# Substitutions in a minibinder against a Devosia DUF3168 protein

The target was a DUF3168 domain-containing protein from Devosia.

Target sequence: MTEPSLALQMAIRARLVASPHVMELVEPPNIRDGGTRPEAFPSIILGSAQVETAGHYRTYRNVTVYLDLHIWGETLEATKNVGAAVSKALFGEPDVPGFDLTNGLSVERSIYMTDPSACGHGVVSLRALMGGAI

Starting binder sequence: SEKRMRVRGKSYTLDELEELAEDYYEELEEASGDEDEQYKIVMNLAEVHTALHYAQDEVDDEDLERILEIEEEIEDKMKEYFPDAEITFNPPN

Structure prediction before any mutation:
Amino acid sequence: MTEPSLALQMAIRARLVASPHVMELVEPPNIRDGGTRPEAFPSIILGSAQVETAGHYRTYRNVTVYLDLHIWGETLEATKNVGAAVSKALFGEPDVPGFDLTNGLSVERSIYMTDPSACGHGVVSLRALMGGAI
Amino acid sequence: SEKRMRVRGKSYTLDELEELAEDYYEELEEASGDEDEQYKIVMNLAEVHTALHYAQDEVDDEDLERILEIEEEIEDKMKEYFPDAEITFNPPN
Repeated sequence: MTEPSLALQMAIRARLVASPHVMELVEPPNIRDGGTRPEAFPSIILGSAQVETAGHYRTYRNVTVYLDLHIWGETLEATKNVGAAVSKALFGEPDVPGFDLTNGLSVERSIYMTDPSACGHGVVSLRALMGGAI
Repeated sequence: SEKRMRVRGKSYTLDELEELAEDYYEELEEASGDEDEQYKIVMNLAEVHTALHYAQDEVDDEDLERILEIEEEIEDKMKEYFPDAEITFNPPN
């Protein structure tokens, strides 16, 4: 059984690389999980995740997964353009193998800032209610 | 029942999160002149803000009012140090 946050990360990455709007802006190797601040811009970093139990019924459980995406761009404007493409690409219910996302994936909040080296930095906070057999 | 919120793998009550934010405010003052350190602390505040935001629809009216006040204070602090910060909330379902 795939860990829920890993399953969601894989589905999100698949959705982003399938989006022509995202692919116009971001090279596929620059969509990656974890690690330090990227050297290549623009980039999308699948950040830290949190999994909370939301319910358990016999051999079926619901979890809420919280996941941040970090967007880096050469300017604040470029970063926000990537963020818009990301939000569009994640609209609807992603296919997450082994899990049921009946309420879809929500983009809850976005923060955009210029970091001290004058790059754009965005944090897009996501929430998903995921159900699956255990 | 008391809602607990998670930041960086640790669990906090609302009182503990407010205290954590206050500690970061002090760290910002101590980091005067070090913009790189200030940015790191502001990003830590953003994580507290996110945790508070996620708790909004799981608490009673009194705690919601406190959460919104703490969020606003964090937003003001972030903009004090990084004036072009933009925070956008998506509407609830």

All structures and outcomes described here were computed rather than measured, and real binding may differ.

1. The first design combined F82D and E86Q. Binder loop residue F82 had rested against target M113, and E86 in strand 3 had formed a salt bridge with target K80. The model expected binding to fall, and the starting design remained the incumbent. D82 hydrogen-bonded to the backbone of target T114, while Q86 held K80 through a hydrogen bond. Lost nonpolar packing, the lost charge pair, or both could have been responsible.

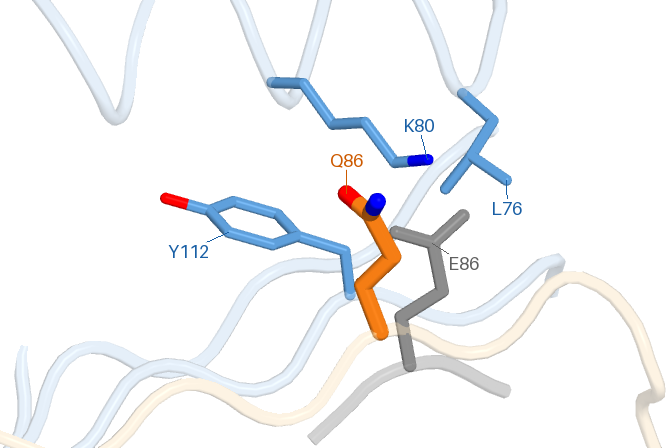
E86Q near target L76, K80 and Y112, with the old side chain gray, the new one orange and target residues blue. Dashes in these pictures mark polar contacts in a single prediction; the text goes by what most predictions agree on, which may be fewer bonds.

2. T88V and N90P were made together. T88 in strand 3 had paired backbones with target S110, and loop residue N90 had hydrogen-bonded to the backbone of target V107 and E108. Affinity was estimated to be higher than the incumbent's, and both substitutions were kept. V88 retained the pairing and added contact with target Y112; P90 lay against V107 without the hydrogen bonds. Valine's nonpolar surface or proline's rigidity may have helped.

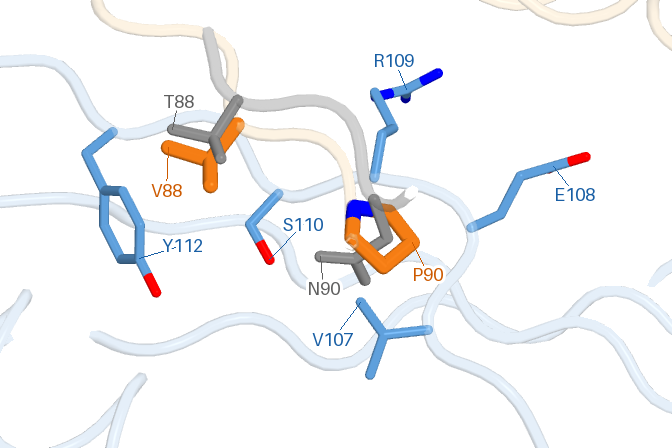
T88V and N90P beside target V107 to S110 and Y112.

3. Y54T replaced a helix 2 tyrosine that had leaned on target E108 and hydrogen-bonded to its backbone. The variant was predicted to bind less tightly and was dropped. T54 still formed a hydrogen bond with E108 but lost the packing, suggesting that the ring's reach and surface mattered.

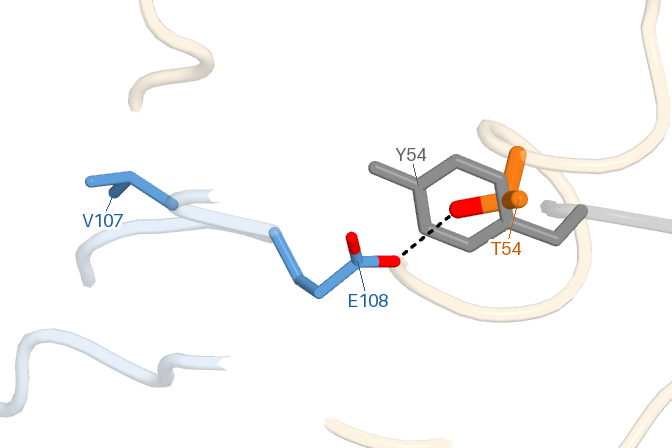
Y54T with target V107 and E108.

4. E47D shortened a helix 2 side chain that had only grazed target R109. The model expected binding to rise, and this design became the incumbent. D47 formed a salt bridge with R109. Since the charge was unchanged, the gain probably came from better placement of the carboxylate against the arginine.

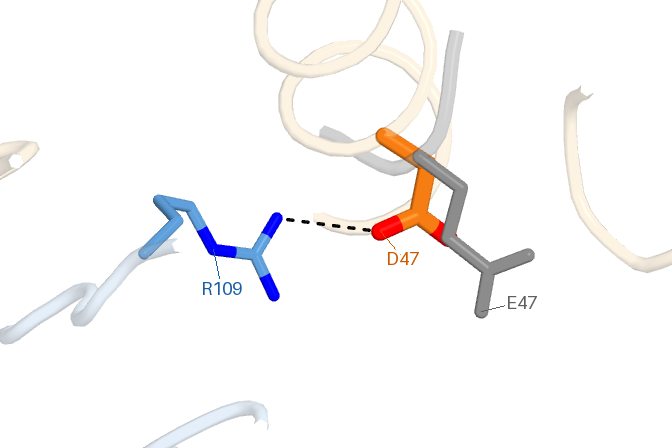
E47D with target R109.

5. V42I in helix 2 was paired with F82V; both original residues had contacted target M113. Estimated affinity was close to the incumbent's, and neither was kept. V82 maintained its contact, whereas I42 only brushed the methionine. A smaller nonpolar residue appeared tolerable at position 82, at least in this pairing.

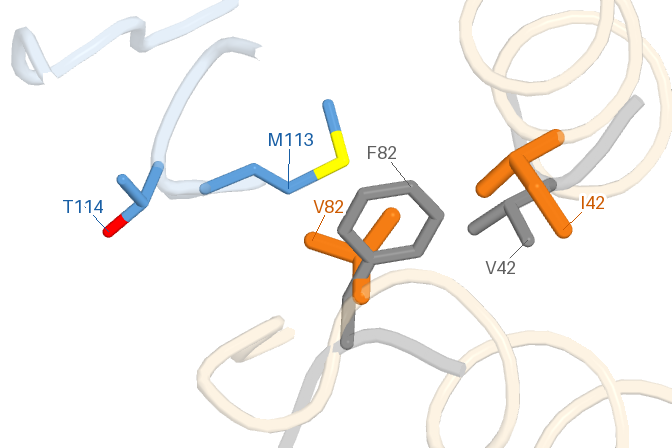
V42I and F82V near target M113 and T114.

6. Y39S was combined with I87Y. Y39 in helix 2 had covered target M113, D115, P116 and H121, hydrogen-bonding to the histidine, and I87 in strand 3 had touched target R109 and I111. Predicted binding was weaker, and the incumbent stood. S39 scarcely reached M113 and H121, while Y87 kept the isoleucine's partners. Either reduced packing at 39 or added bulk at 87 may explain the decline.

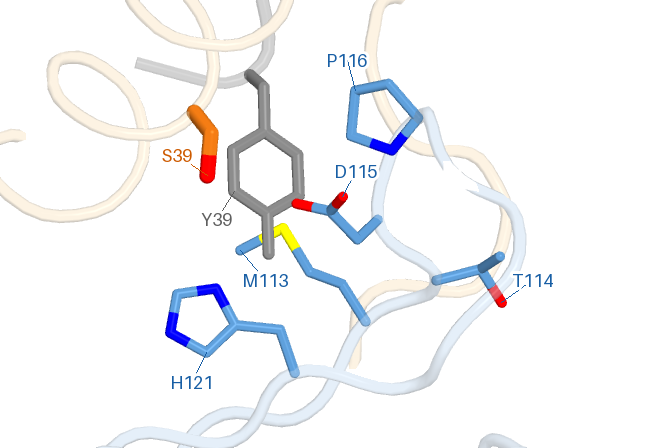
Y39S with target M113 to P116 and H121.

7. Y39W put a larger ring in place of the same tyrosine, over target M113, D115, P116 and H121. The model expected binding to hold, and the incumbent was retained. W39 contacted M113 and H121 without a hydrogen bond, which suggested that the tyrosine hydroxyl was dispensable.

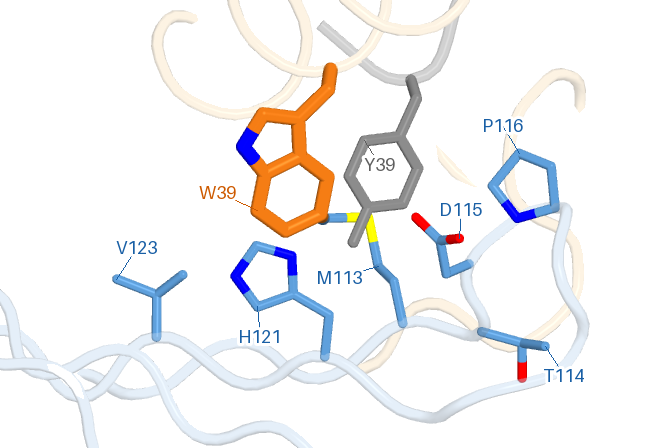
Y39W with target M113 to P116, H121 and V123.

8. A46I enlarged a helix 2 residue whose backbone had hydrogen-bonded to target R109. Affinity was estimated to be about unchanged, and the substitution was not adopted. I46 settled against target R109 and I111, but binder I87 lost contact with I111. One nonpolar contact may simply have replaced another.

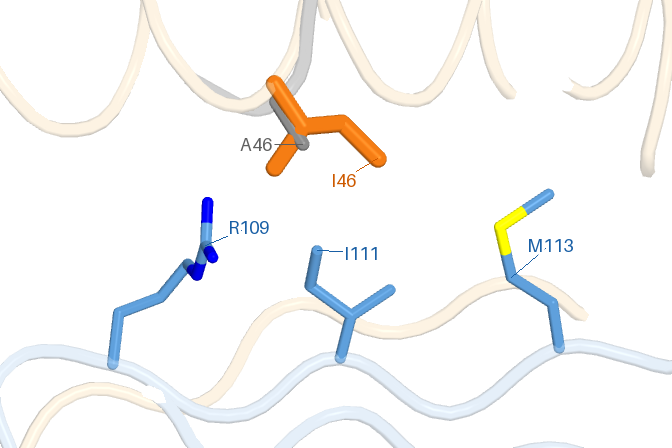
A46I near target R109, I111 and M113.

9. F82A and D84L altered the loop before strand 3. F82 had touched target M113, while D84 had contacted target L76 and hydrogen-bonded to target T114. The variant was predicted to bind far less tightly and was discarded. Both new residues made only glancing contacts. Alanine was probably too short to cover M113, and the leucine side chain could not hydrogen-bond, but their separate costs were not resolved.

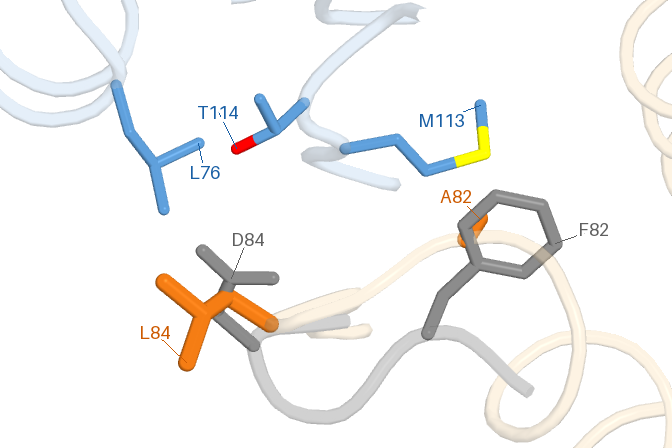
F82A and D84L with target L76, M113 and T114.

10. E35M removed the charge from a helix 2 residue lying against target P116. The model expected binding to stay level, and E35 was retained. M35 touched the same proline, so this contact appeared not to depend on charge.

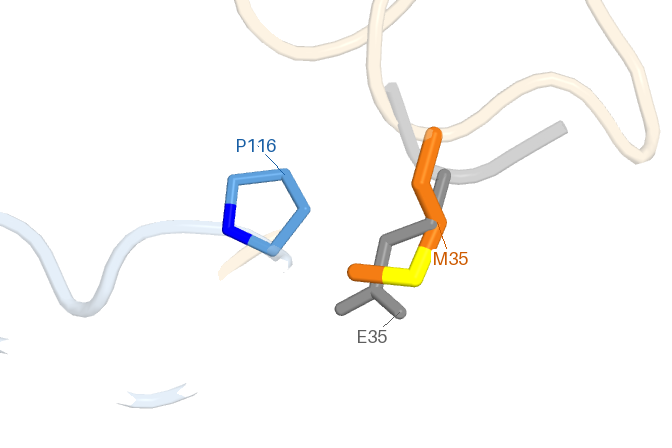
E35M beside target P116.

11. Y39E, D47L and T50K in helix 2 were combined with M78K in helix 3. Y39 had covered the patch around target M113 and H121, D47 and T50 had made polar contacts with target R109, and M78 had grazed target I111. Estimated affinity was far lower, and none was kept. The binder could not be placed reliably, leaving its contacts unknown. Removing an acid and adding a lysine near R109 was one plausible cause.

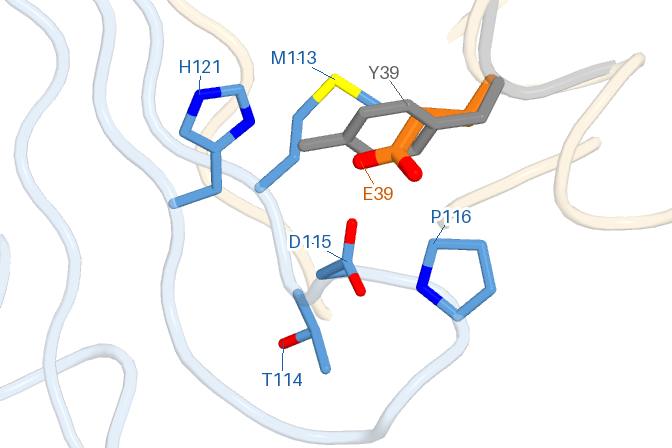
Y39E, laid onto the earlier design's pose, with target M113 to P116 and H121.

12. I87Q made a strand 3 residue polar where it had rested on target R109 and I111. The variant was predicted to bind more tightly and became the incumbent. Q87 kept both partners, while binder A46 lost its hydrogen bond to R109 and binder V88 its contact with target Y112. Glutamine may suit the arginine's polar surroundings, but the contacts did not explain the gain.

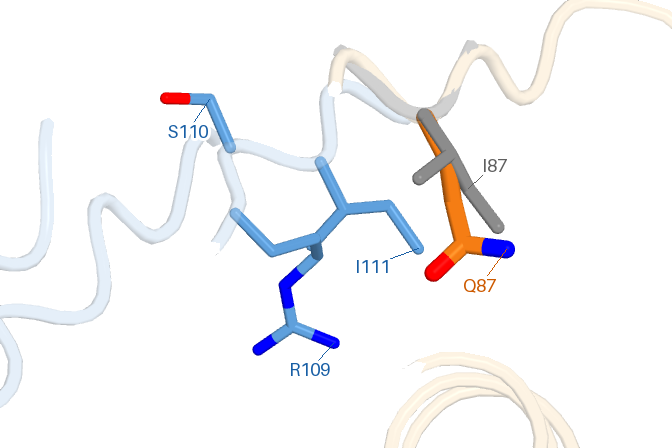
I87Q with target R109, S110 and I111.

13. V42Y introduced an aromatic ring where the helix 2 valine had met target M113. The model expected binding to fall sharply, and V42 stayed. Y42 reached target I111 as well as M113, but binder R6 lost its hydrogen bond to target Q50 and its contact with target Y66. The ring may have been too bulky for this site, shifting the binder.

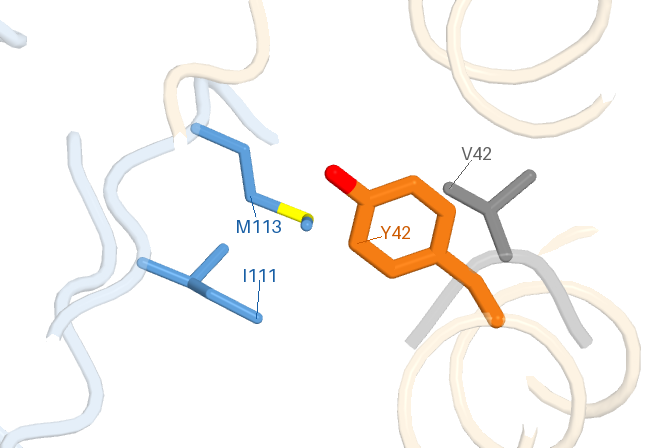
V42Y with target I111 and M113.

14. R6W in strand 1 accompanied E35L, A46L and Y54E in helix 2. R6 had engaged target Q50, E52 and Y66; E35 had touched target P116; A46 had brushed target R109 and I111; and Y54 had held target E108. Affinity was estimated to be lower, and the set was rejected. W6 touched only Q50, L35 kept P116, and L46 met target I111 and V123. Binder E54 and D47 both lay near target D68, and D47 lost its salt bridge to R109. Charge repulsion may have contributed, though no substitution was isolated.

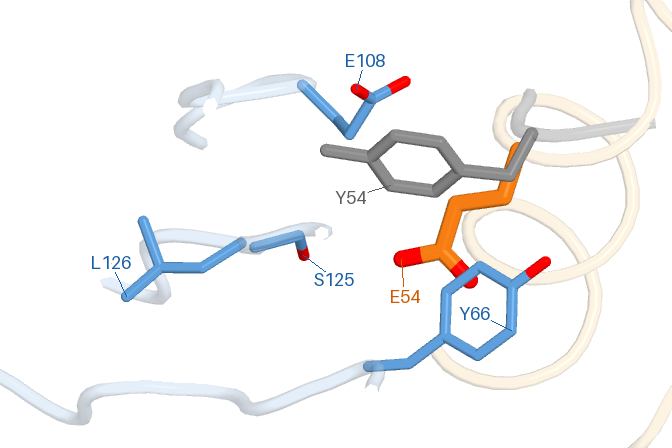
Y54E, with the old binder laid onto the new pose, near target Y66, E108, S125 and L126.

15. F89D replaced a loop phenylalanine that had lain against target R109. Predicted binding was weaker, and F89 was retained. Despite its complementary charge, D89 found no stable target contact, and binder D47 came close to the like-charged target D68. The ring probably offered the arginine a packing surface that a short acid could not.

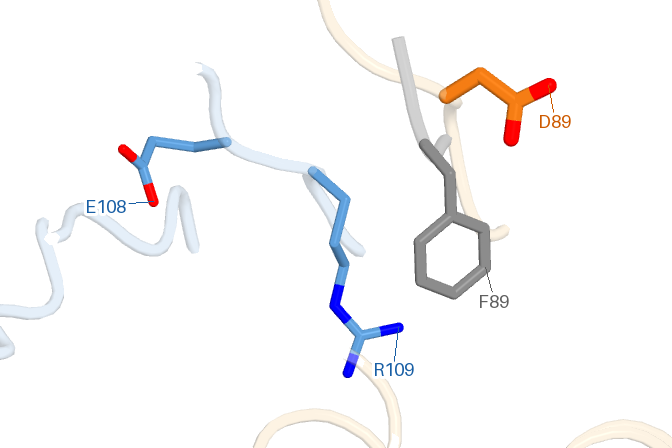
F89D with target E108 and R109.

16. Y39V, M43V, K77R and A85V were made together. In helix 2, Y39 had covered target M113, D115, P116 and H121, and M43 had touched target I111 and M113. Loop residue A85 had also met M113, while K77 in helix 3 had no steady partner. The model expected binding to rise, and all four were carried forward. V39 contacted M113, V43 reached target V123, V85 spanned I111 and M113, and R77 remained unengaged. Binder R8 gained a salt bridge with target D68 as binder R6 lost its own with target E52. Compact valines may have fitted the nonpolar patch better, but none could be credited individually.

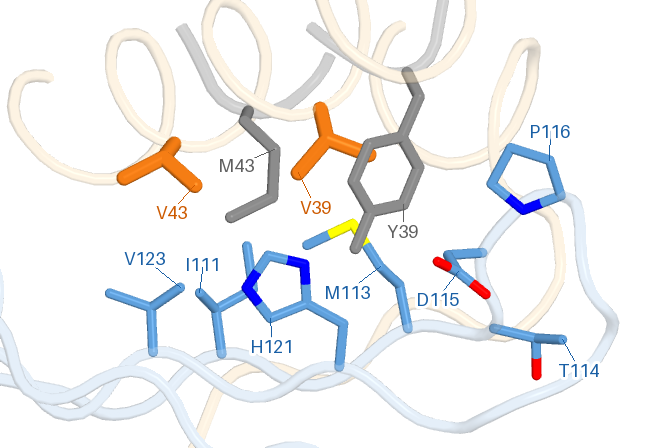
Y39V and M43V near target I111, M113, H121 and V123.

17. A46G was paired with the reversion Q87I. Both original residues had contacted target R109, and Q87 had also touched target I111. Estimated affinity was similar to that of the incumbent, which stood. G46 made a backbone hydrogen bond to R109, and I87 contacted only that arginine. Glutamine's earlier advantage may have depended on its neighbors, or the glycine may have offset its loss.

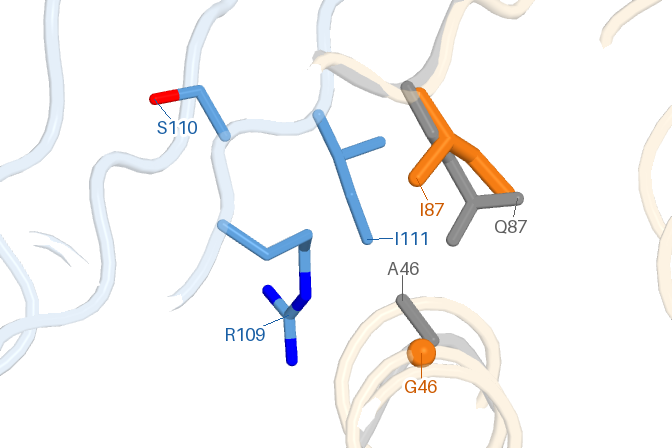
A46G and Q87I with target R109, S110 and I111.

18. R66E reversed the charge of a binder helix 3 residue that had no lasting contact with the target. The variant was predicted to bind about as tightly as the incumbent and was not adopted. E66 likewise made no steady contact, consistent with a position outside the interface.

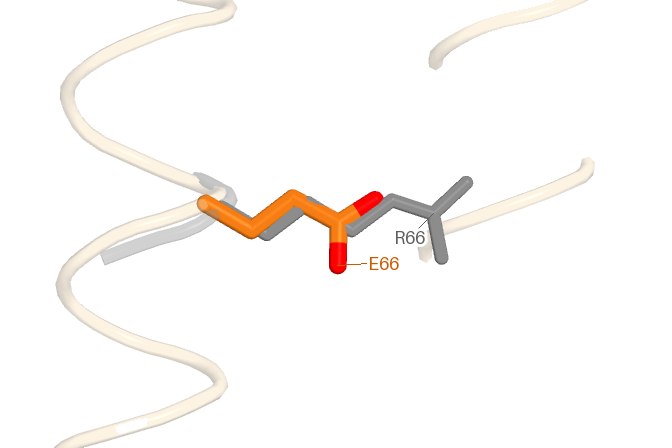
R66E, with no target residue close enough to be drawn.

Design 16 was the best overall, with predicted binding far better than the start's and a confidently modelled interface. It carried Y39V, M43V, E47D, K77R, A85V, I87Q, T88V and N90P.

Final binder sequence: SEKRMRVRGKSYTLDELEELAEDYYEELEEASGDEDEQVKIVVNLADVHTALHYAQDEVDDEDLERILEIEEEIEDRMKEYFPDVEQVFPPPN

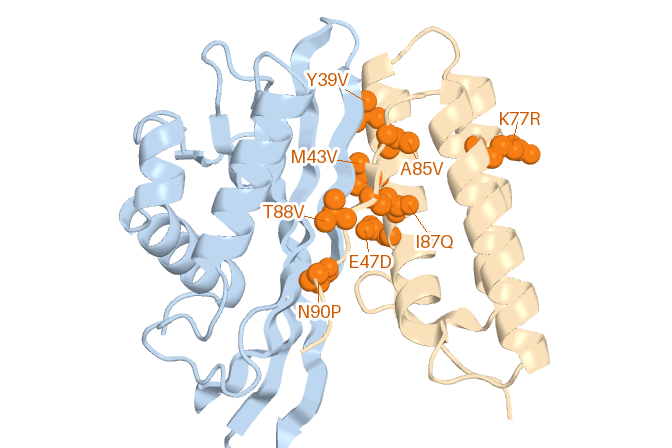
The final complex, with the target pale blue, the binder pale orange and side chains that differ from the start as orange spheres.

The predictions favored a binder that paired a strand with the target's, joining the backbones of binder E86 and V88 to target Y112 and S110. Beside this pairing, the nonpolar patch of target I111, M113 and V123 was best matched by compact valines at binder positions 39, 42, 43 and 85, supported by M78 and F82. Around target R109, the favored binder residues were a short acid at 47, a hydrogen-bonding threonine at 50, glutamine at 87 and an aromatic ring at 89. At the edges, the best design held binder Y54 on target E108, binder D84 on target T114, and binder E86 and R8 in salt bridges with target K80 and D68.

The predictions argued most directly against tyrosine at binder position 42, threonine at 54 and aspartate at 89. Combined substitutions also suggested avoiding acids near target D68, added positive charge near target R109, and loss of the loop contacts at binder positions 82 and 84. Binder positions 35, 46 and 66 each tolerated a single substitution with little change in predicted binding.